Nanobody design against UPF0102 protein Rsph17025_0472

The starting design is a nanobody (VHH) that sits against UPF0102 protein Rsph17025_0472 from Cereibacter sphaeroides, using both its CDR loops and its framework. All structures and outcomes here are model predictions, and none has been tested experimentally.

Target sequence: MSGEVSHRAGFVAEEAVARIYERADRPVTARRWRGAAGEIDLIARDGAEVIFIEVKKSKSHAAAAARLSRRQMERIYGAASEFLAGEPLGQLTASRFDVALVDGMGRIEIIENAFAA

Starting nanobody: EVQLVESGGGLVQPGGSLTLSCAASGFTFSTSYMAWYRQAPGKKRELVAGIIDDGSTKYADSVKGRFTISRDNAKNSVYLQMNSLRAEDTAVYYCAAKEGYGGIISPTTYWGQGTLVTVSS

A model of the two together, with the target as the first chain:
Amino acid sequence: MSGEVSHRAGFVAEEAVARIYERADRPVTARRWRGAAGEIDLIARDGAEVIFIEVKKSKSHAAAAARLSRRQMERIYGAASEFLAGEPLGQLTASRFDVALVDGMGRIEIIENAFAA
Amino acid sequence: EVQLVESGGGLVQPGGSLTLSCAASGFTFSTSYMAWYRQAPGKKRELVAGIIDDGSTKYADSVKGRFTISRDNAKNSVYLQMNSLRAEDTAVYYCAAKEGYGGIISPTTYWGQGTLVTVSS
Repeated sequence: MSGEVSHRAGFVAEEAVARIYERADRPVTARRWRGAAGEIDLIARDGAEVIFIEVKKSKSHAAAAARLSRRQMERIYGAASEFLAGEPLGQLTASRFDVALVDGMGRIEIIENAFAA
Repeated sequence: EVQLVESGGGLVQPGGSLTLSCAASGFTFSTSYMAWYRQAPGKKRELVAGIIDDGSTKYADSVKGRFTISRDNAKNSVYLQMNSLRAEDTAVYYCAAKEGYGGIISPTTYWGQGTLVTVSS
């Protein structure tokens, strides 16, 4: 098992996702942001809205989507709440979760508001 | 299903007034954080006013003293009273909601469809 190769592939995937947001005028202002409850892969902004981004990589987009568990979602919610506490508007800050699914060929599918409803 | 339905937009002359309403359903309204945002053509969406579960409010500097946000938990509704309207207030106005759970506010923001306010003579 090559942890070095897997680690680099994960970093490359995160940066490719970051570039998609940057090109859409949604600057990425934090990477691998760590709170007490957990870590957030990327944080982007769209004007007043904060976008928390979880990058999931697997052999296919469907397999990547299956890797998001309720327990992981709950930890990410806690970390997001910690981040928002430091914003000027606090918890009133508009925010959402997006999931970036990365397949084995490096193709990226963005699911906006992945945790809504 | 979360639903936010805005109403009350329209054409108004400078110096006039409008009241926007947002009827909410599909979540526990009384513990939610509610807000009004607006988006003018060619600009990014911006906060206008927010109101949290205890009734505390925040306003954008550009609207302080002219706009008032309020909520009615019995009617699951939030309101924006807009007075002394200016051409710069022309925008699509959106109701926004974030759900609350035991002191933690979900980062997921739900948006309404928007209601157009045009301030023109």

Numbering is sequential along each chain and follows no antibody scheme. In CDR3, Pro107 rests against target Phe52, Tyr77, Ala80 and Phe97, Thr109 pairs its backbone with the target strand at Ser95, and Lys98 hydrogen-bonds to target Gln91, Thr93 and Ser95. Binder Tyr33, Ile52 and Lys58 gather around target Leu92, which lies in a loop. From the framework, Tyr37 and Trp111 meet target Ala94, Leu47 meets target Leu89, and Lys44 forms salt bridges with target Asp25 and Asp46. Each round modifies the template, meaning the best design so far.

Round 1 makes the swap G55D in CDR2, and it is expected to hurt. Neither glycine nor aspartate keeps a contact with the target, although nearby binder Ile52 loses its packing against target Leu92. The swap adds a charge and restricts the backbone, so it may act indirectly through its CDR2 neighbours. The starting design remains the template.

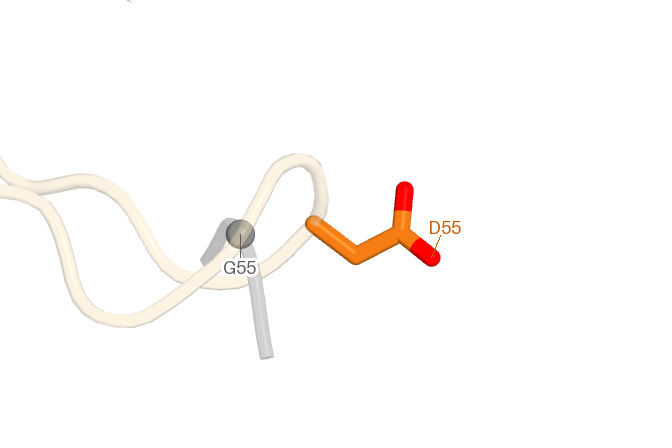
G55D, with the old binder laid onto the new pose and no target residue near enough to draw; close-ups show old side chains in gray, new ones in orange and target residues in blue. These views use one predicted model apiece and draw its polar contacts as dashes; the text goes by what most predictions agree on, which may be fewer bonds.

Round 2 tries T108I in CDR3, which is predicted to improve binding. Threonine hydrogen-bonds to target Tyr77 and touches Ala116. Isoleucine gives up that bond and lies against target Tyr77, Phe97, Phe115 and Ala116. This patch is largely aromatic, so a larger nonpolar side chain probably suits it better than a hydroxyl does. The gain comes even though binder Lys98 loses its bond to target Ser95 and binder Tyr110 slips off target Ala116. Ile108 joins the template.

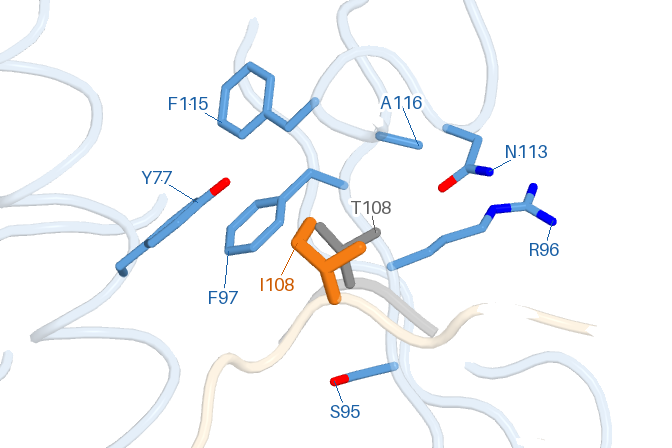
T108I among target Tyr77, Phe97, Phe115 and Ala116.

In round 3, S56T in CDR2 scores about level with the template. Neither side chain engages the target steadily. Elsewhere, a few contacts form, including binder Lys58 with target Leu89, while binder Pro107 and Ile108 both lose target Phe97. These shifts may offset one another, and the swap is set aside.

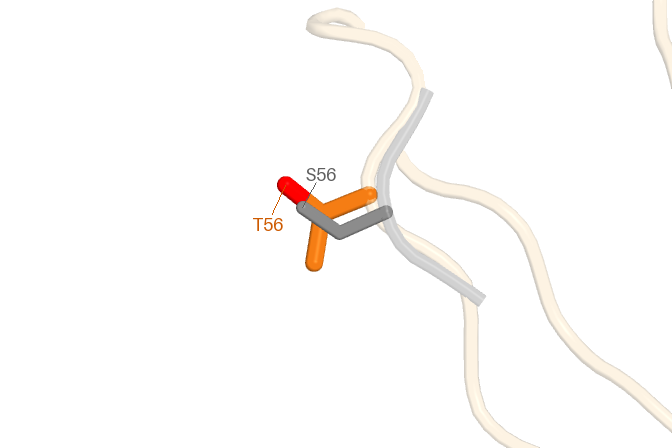
S56T, with no target residue close enough to show.

Round 4 puts P107Y into CDR3, and the predicted effect is strongly negative. Proline fits against target Tyr77, Ala80 and Phe97. Tyrosine keeps the backbone bond to target Ser95 but lies against Ser81, Leu84 and Gln91 instead, hydrogen-bonding to Ser81 and Gln91. Binder Ile108 also loses target Tyr77, and binder Tyr33 loses target Leu92. The new polar bonds apparently cannot replace the fit of a compact, rigid ring in the aromatic patch. Pro107 stays.

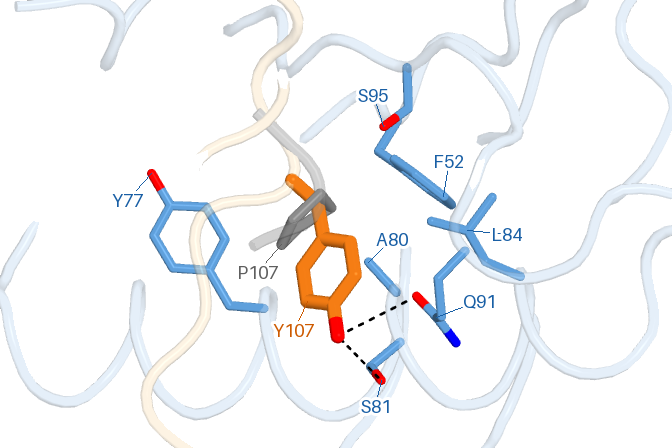
P107Y with target Phe52, Tyr77, Ala80, Ser81, Leu84 and Gln91.

Round 5 combines I52T and S56T in CDR2 with G100S in CDR3, and the set scores above the template. Ile52 only grazes target Leu92 in the outgoing template, whereas the smaller Thr52 settles against it. Positions 56 and 100 have no lasting contact before or after. Binder Lys58 gains target Leu89, and binder Tyr101 gains target Tyr77. S56T alone made little difference, which points toward the other swaps or the combination, but no single swap can be credited. All three are carried forward.

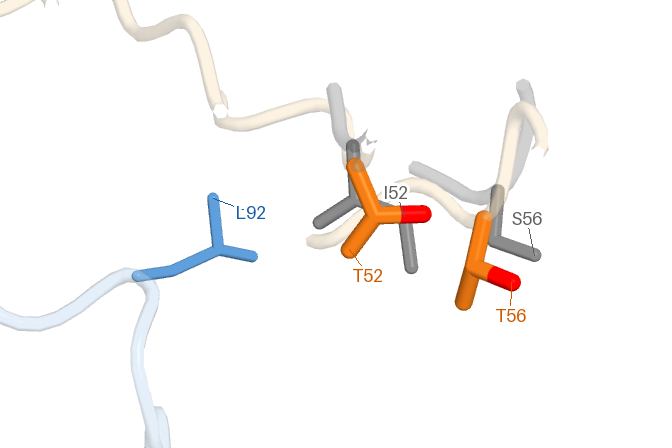
I52T and S56T, shown with target Leu92.

Round 6 applies G55D to the updated template, and the predicted effect is neutral. Position 55 again holds no stable contact, though CDR3 picks up some packing against target Met73 and Tyr77. The penalty in round 1 thus seems to depend on the surrounding sequence, perhaps on positions 52 and 56, which have since changed. The template keeps Gly55.

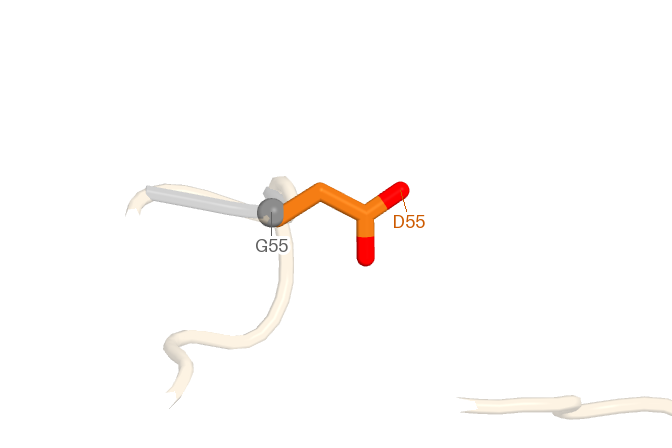
G55D, with no target residue within drawing range.

Round 7 introduces Y101K in CDR3, and predicted binding is essentially unchanged. Tyrosine hydrogen-bonds to target Glu74 and leans on Tyr77. Lysine keeps neither contact, although its charge could in principle complement Glu74. Binder Tyr37, Lys44 and Lys98 each gain some packing, so either these gains compensate or the tyrosine's contacts are worth little. The swap is not kept.

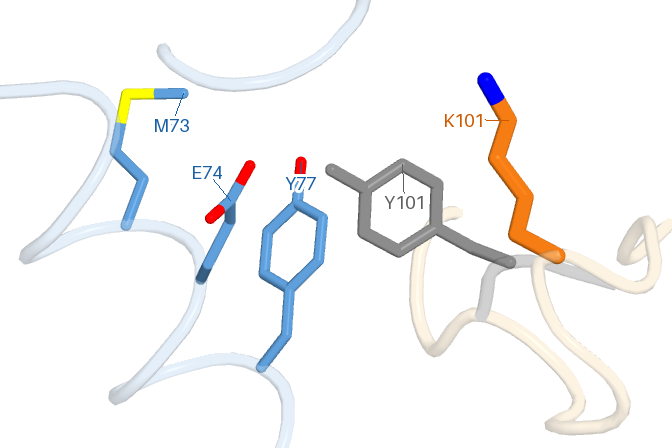
Y101K near target Met73, Glu74 and Tyr77.

Round 8 brings E99P to CDR3, a swap that is expected to help. Neither glutamate nor proline has a persistent partner on the target. Binder Thr109 regains packing against target Ala94, while binder Tyr101 comes off target Tyr77. The contacts do not readily explain the gain. Proline may stiffen the loop in a useful shape beside binder Lys98, or removing the negative charge may matter. Pro99 enters the template.

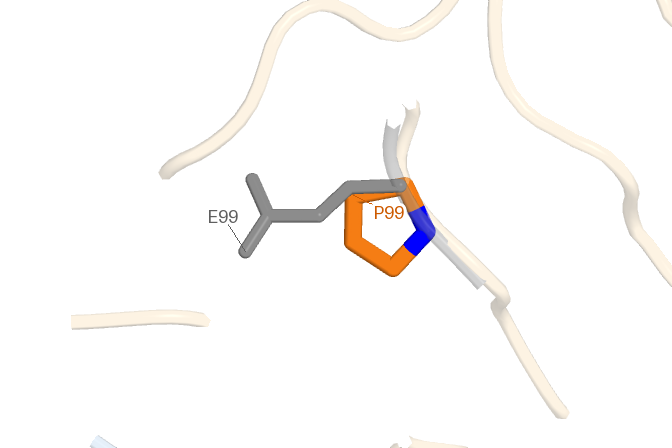
E99P, with no target residue near enough to appear.

In round 9, Y101F scores slightly below the template. By now Tyr101 has no steady hold on the target, and phenylalanine, which lacks only the hydroxyl, has none either. Binder Ile105 loses its contact with target Gln91, so a small shift in CDR3 may be responsible. Tyr101 is retained.

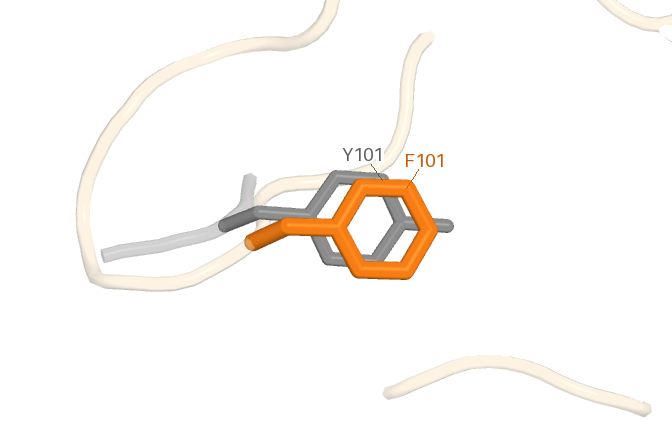
Y101F, with no target residue close enough to draw.

Round 10 joins M34L in CDR1 with K98V and I105S in CDR3, and together they are predicted to impair binding severely. Position 34 only brushes target Leu92 either way. Lys98 donates hydrogen bonds to the backbone of target Gln91 and Thr93, which valine's short nonpolar side chain cannot do. Ser105 makes only glancing contacts where isoleucine rested on target Gln91. Binder Lys44 and Thr52 lose contacts too. The missing Lys98 bonds are a plausible cause, but this round cannot separate the swaps, and all are dropped.

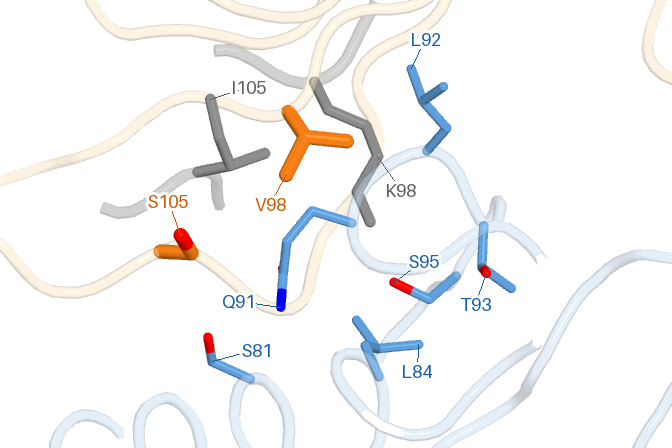
K98V and I105S with target Ser81, Gln91, Leu92 and Thr93.

Round 11 tests Y33D in CDR1 alongside the reversions T52I and I108T, and the result scores far below the template. The ring of Tyr33 covers target Gln91 and Leu92, which the short, charged aspartate hardly reaches. Thr108 keeps target Ala116 but gives up Tyr77 and Phe97, while position 52 contacts target Leu92 in both forms. Binder Lys44 also loses its salt bridge to target Asp25. Round 2 suggests that I108T contributes, though its share of the loss is unknown. The template stands.

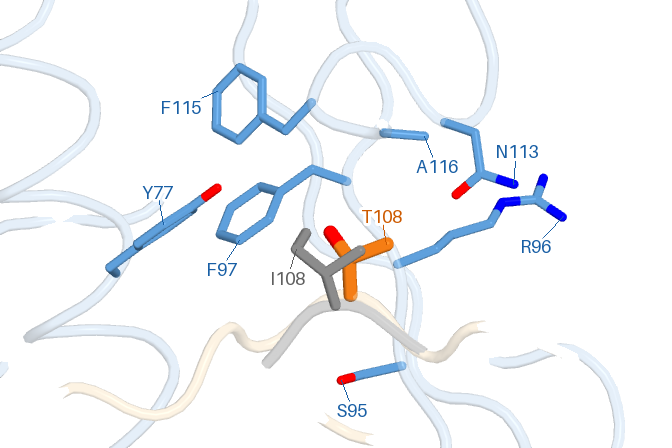
I108T beside target Tyr77, Phe97, Phe115 and Ala116.

Round 12 makes one swap in each CDR, Y33M, G50V and I105W, and the trio is expected to hurt badly. Met33 keeps target Leu92 but loses Gln91, and the bulky Trp105 lies on Leu92 where isoleucine lay on Gln91. Position 50 scarcely meets the target with either residue. Binder Tyr37 loses its bond to the backbone of target Ala94, and binder Leu47 and Lys58 both leave target Leu89. Added bulk may disturb the fit around this target loop, but no individual swap can be blamed. None is kept.

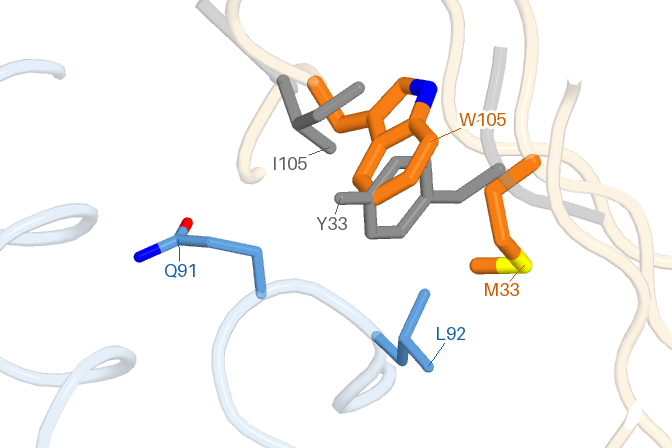
Y33M and I105W with target Gln91 and Leu92.

Round 13 makes the single swap K98S, and its predicted effect is large and negative. Serine can form hydrogen bonds, but it appears too short to replace those from lysine to the backbone of target Gln91 and Thr93. Binder Thr52 and Lys58 also lose target Leu92, and new backbone bonds elsewhere do not make up the difference. This isolates position 98 and supports the reading of round 10: the site probably needs lysine's reach and its hydrogen-bonding tip. Lys98 stays.

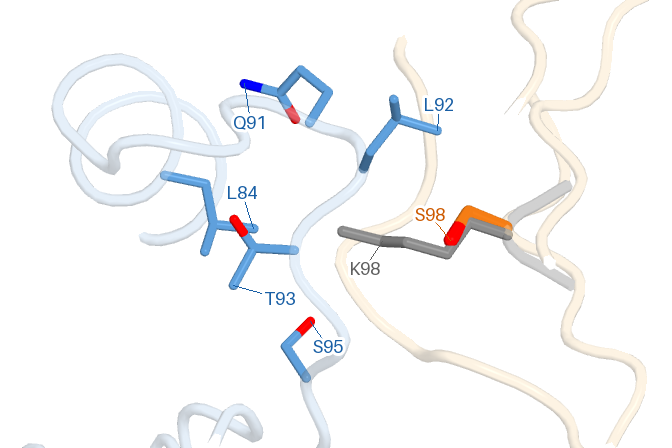
K98S with target Gln91, Leu92, Thr93 and Ser95.

Round 14 changes three consecutive CDR3 residues through P107S, I108S and T109H, which is predicted to impair binding greatly. In the template, this stretch covers target Tyr77, Ala80, Phe97 and Ala116 and pairs with the backbone of Ser95. The variant cannot be placed reliably on the target, so its contacts cannot be read. Replacing two nonpolar anchors with serines is a likely cause, although the histidine may contribute. The swaps are discarded.

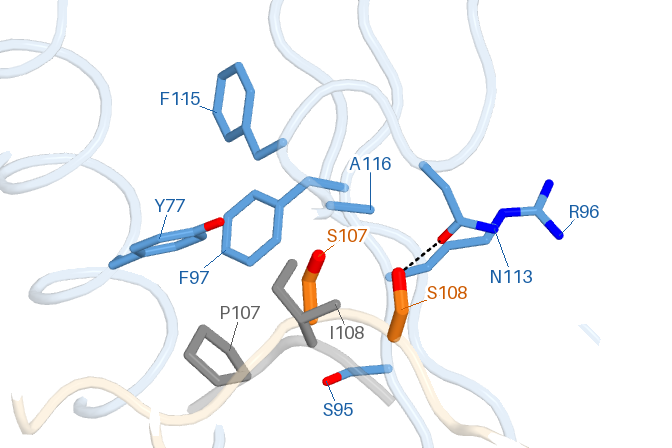
P107S and I108S with target Tyr77, Ser95, Phe97 and Ala116.

The best design overall is the template from round 8, carrying I52T, S56T, E99P, G100S and T108I. It scores far above the start, and its interface is predicted with confidence.

Final nanobody: EVQLVESGGGLVQPGGSLTLSCAASGFTFSTSYMAWYRQAPGKKRELVAGITDDGTTKYADSVKGRFTISRDNAKNSVYLQMNSLRAEDTAVYYCAAKPSYGGIISPITYWGQGTLVTVSS

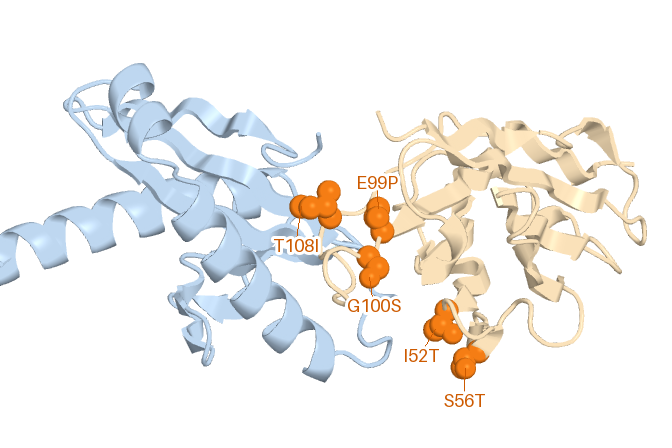
The whole final complex, with the target in pale blue, the binder in pale orange and the side chains that differ from the start as orange spheres.

Against this target, the predictions favor a CDR3 that fits nonpolar side chains to the patch around target Tyr77 and Phe97: a compact proline at binder position 107 and isoleucine at 108, with the Thr109 backbone paired to target Ser95. They also favor a close grip on the target loop from Leu89 to Ala94. There, binder Lys98 supplies a long hydrogen-bond donor, while aromatic Tyr33, aliphatic Ile105, Thr52 and Lys58 provide packing, though none of these four is varied alone. Binder Pro99 appears to help indirectly. The framework contacts from Tyr37, Leu47 and Trp111, and from positively charged Lys44 to target Asp25 and Asp46, persist in the final model, but those positions are never swapped.

The predictions argue against shortening binder Lys98, placing a bulky aromatic at 107, trading nonpolar contact at 108 for a small polar group, or combining swaps that uncover target Gln91. Extra hydrogen bonds are not expected to make up for losing these anchors.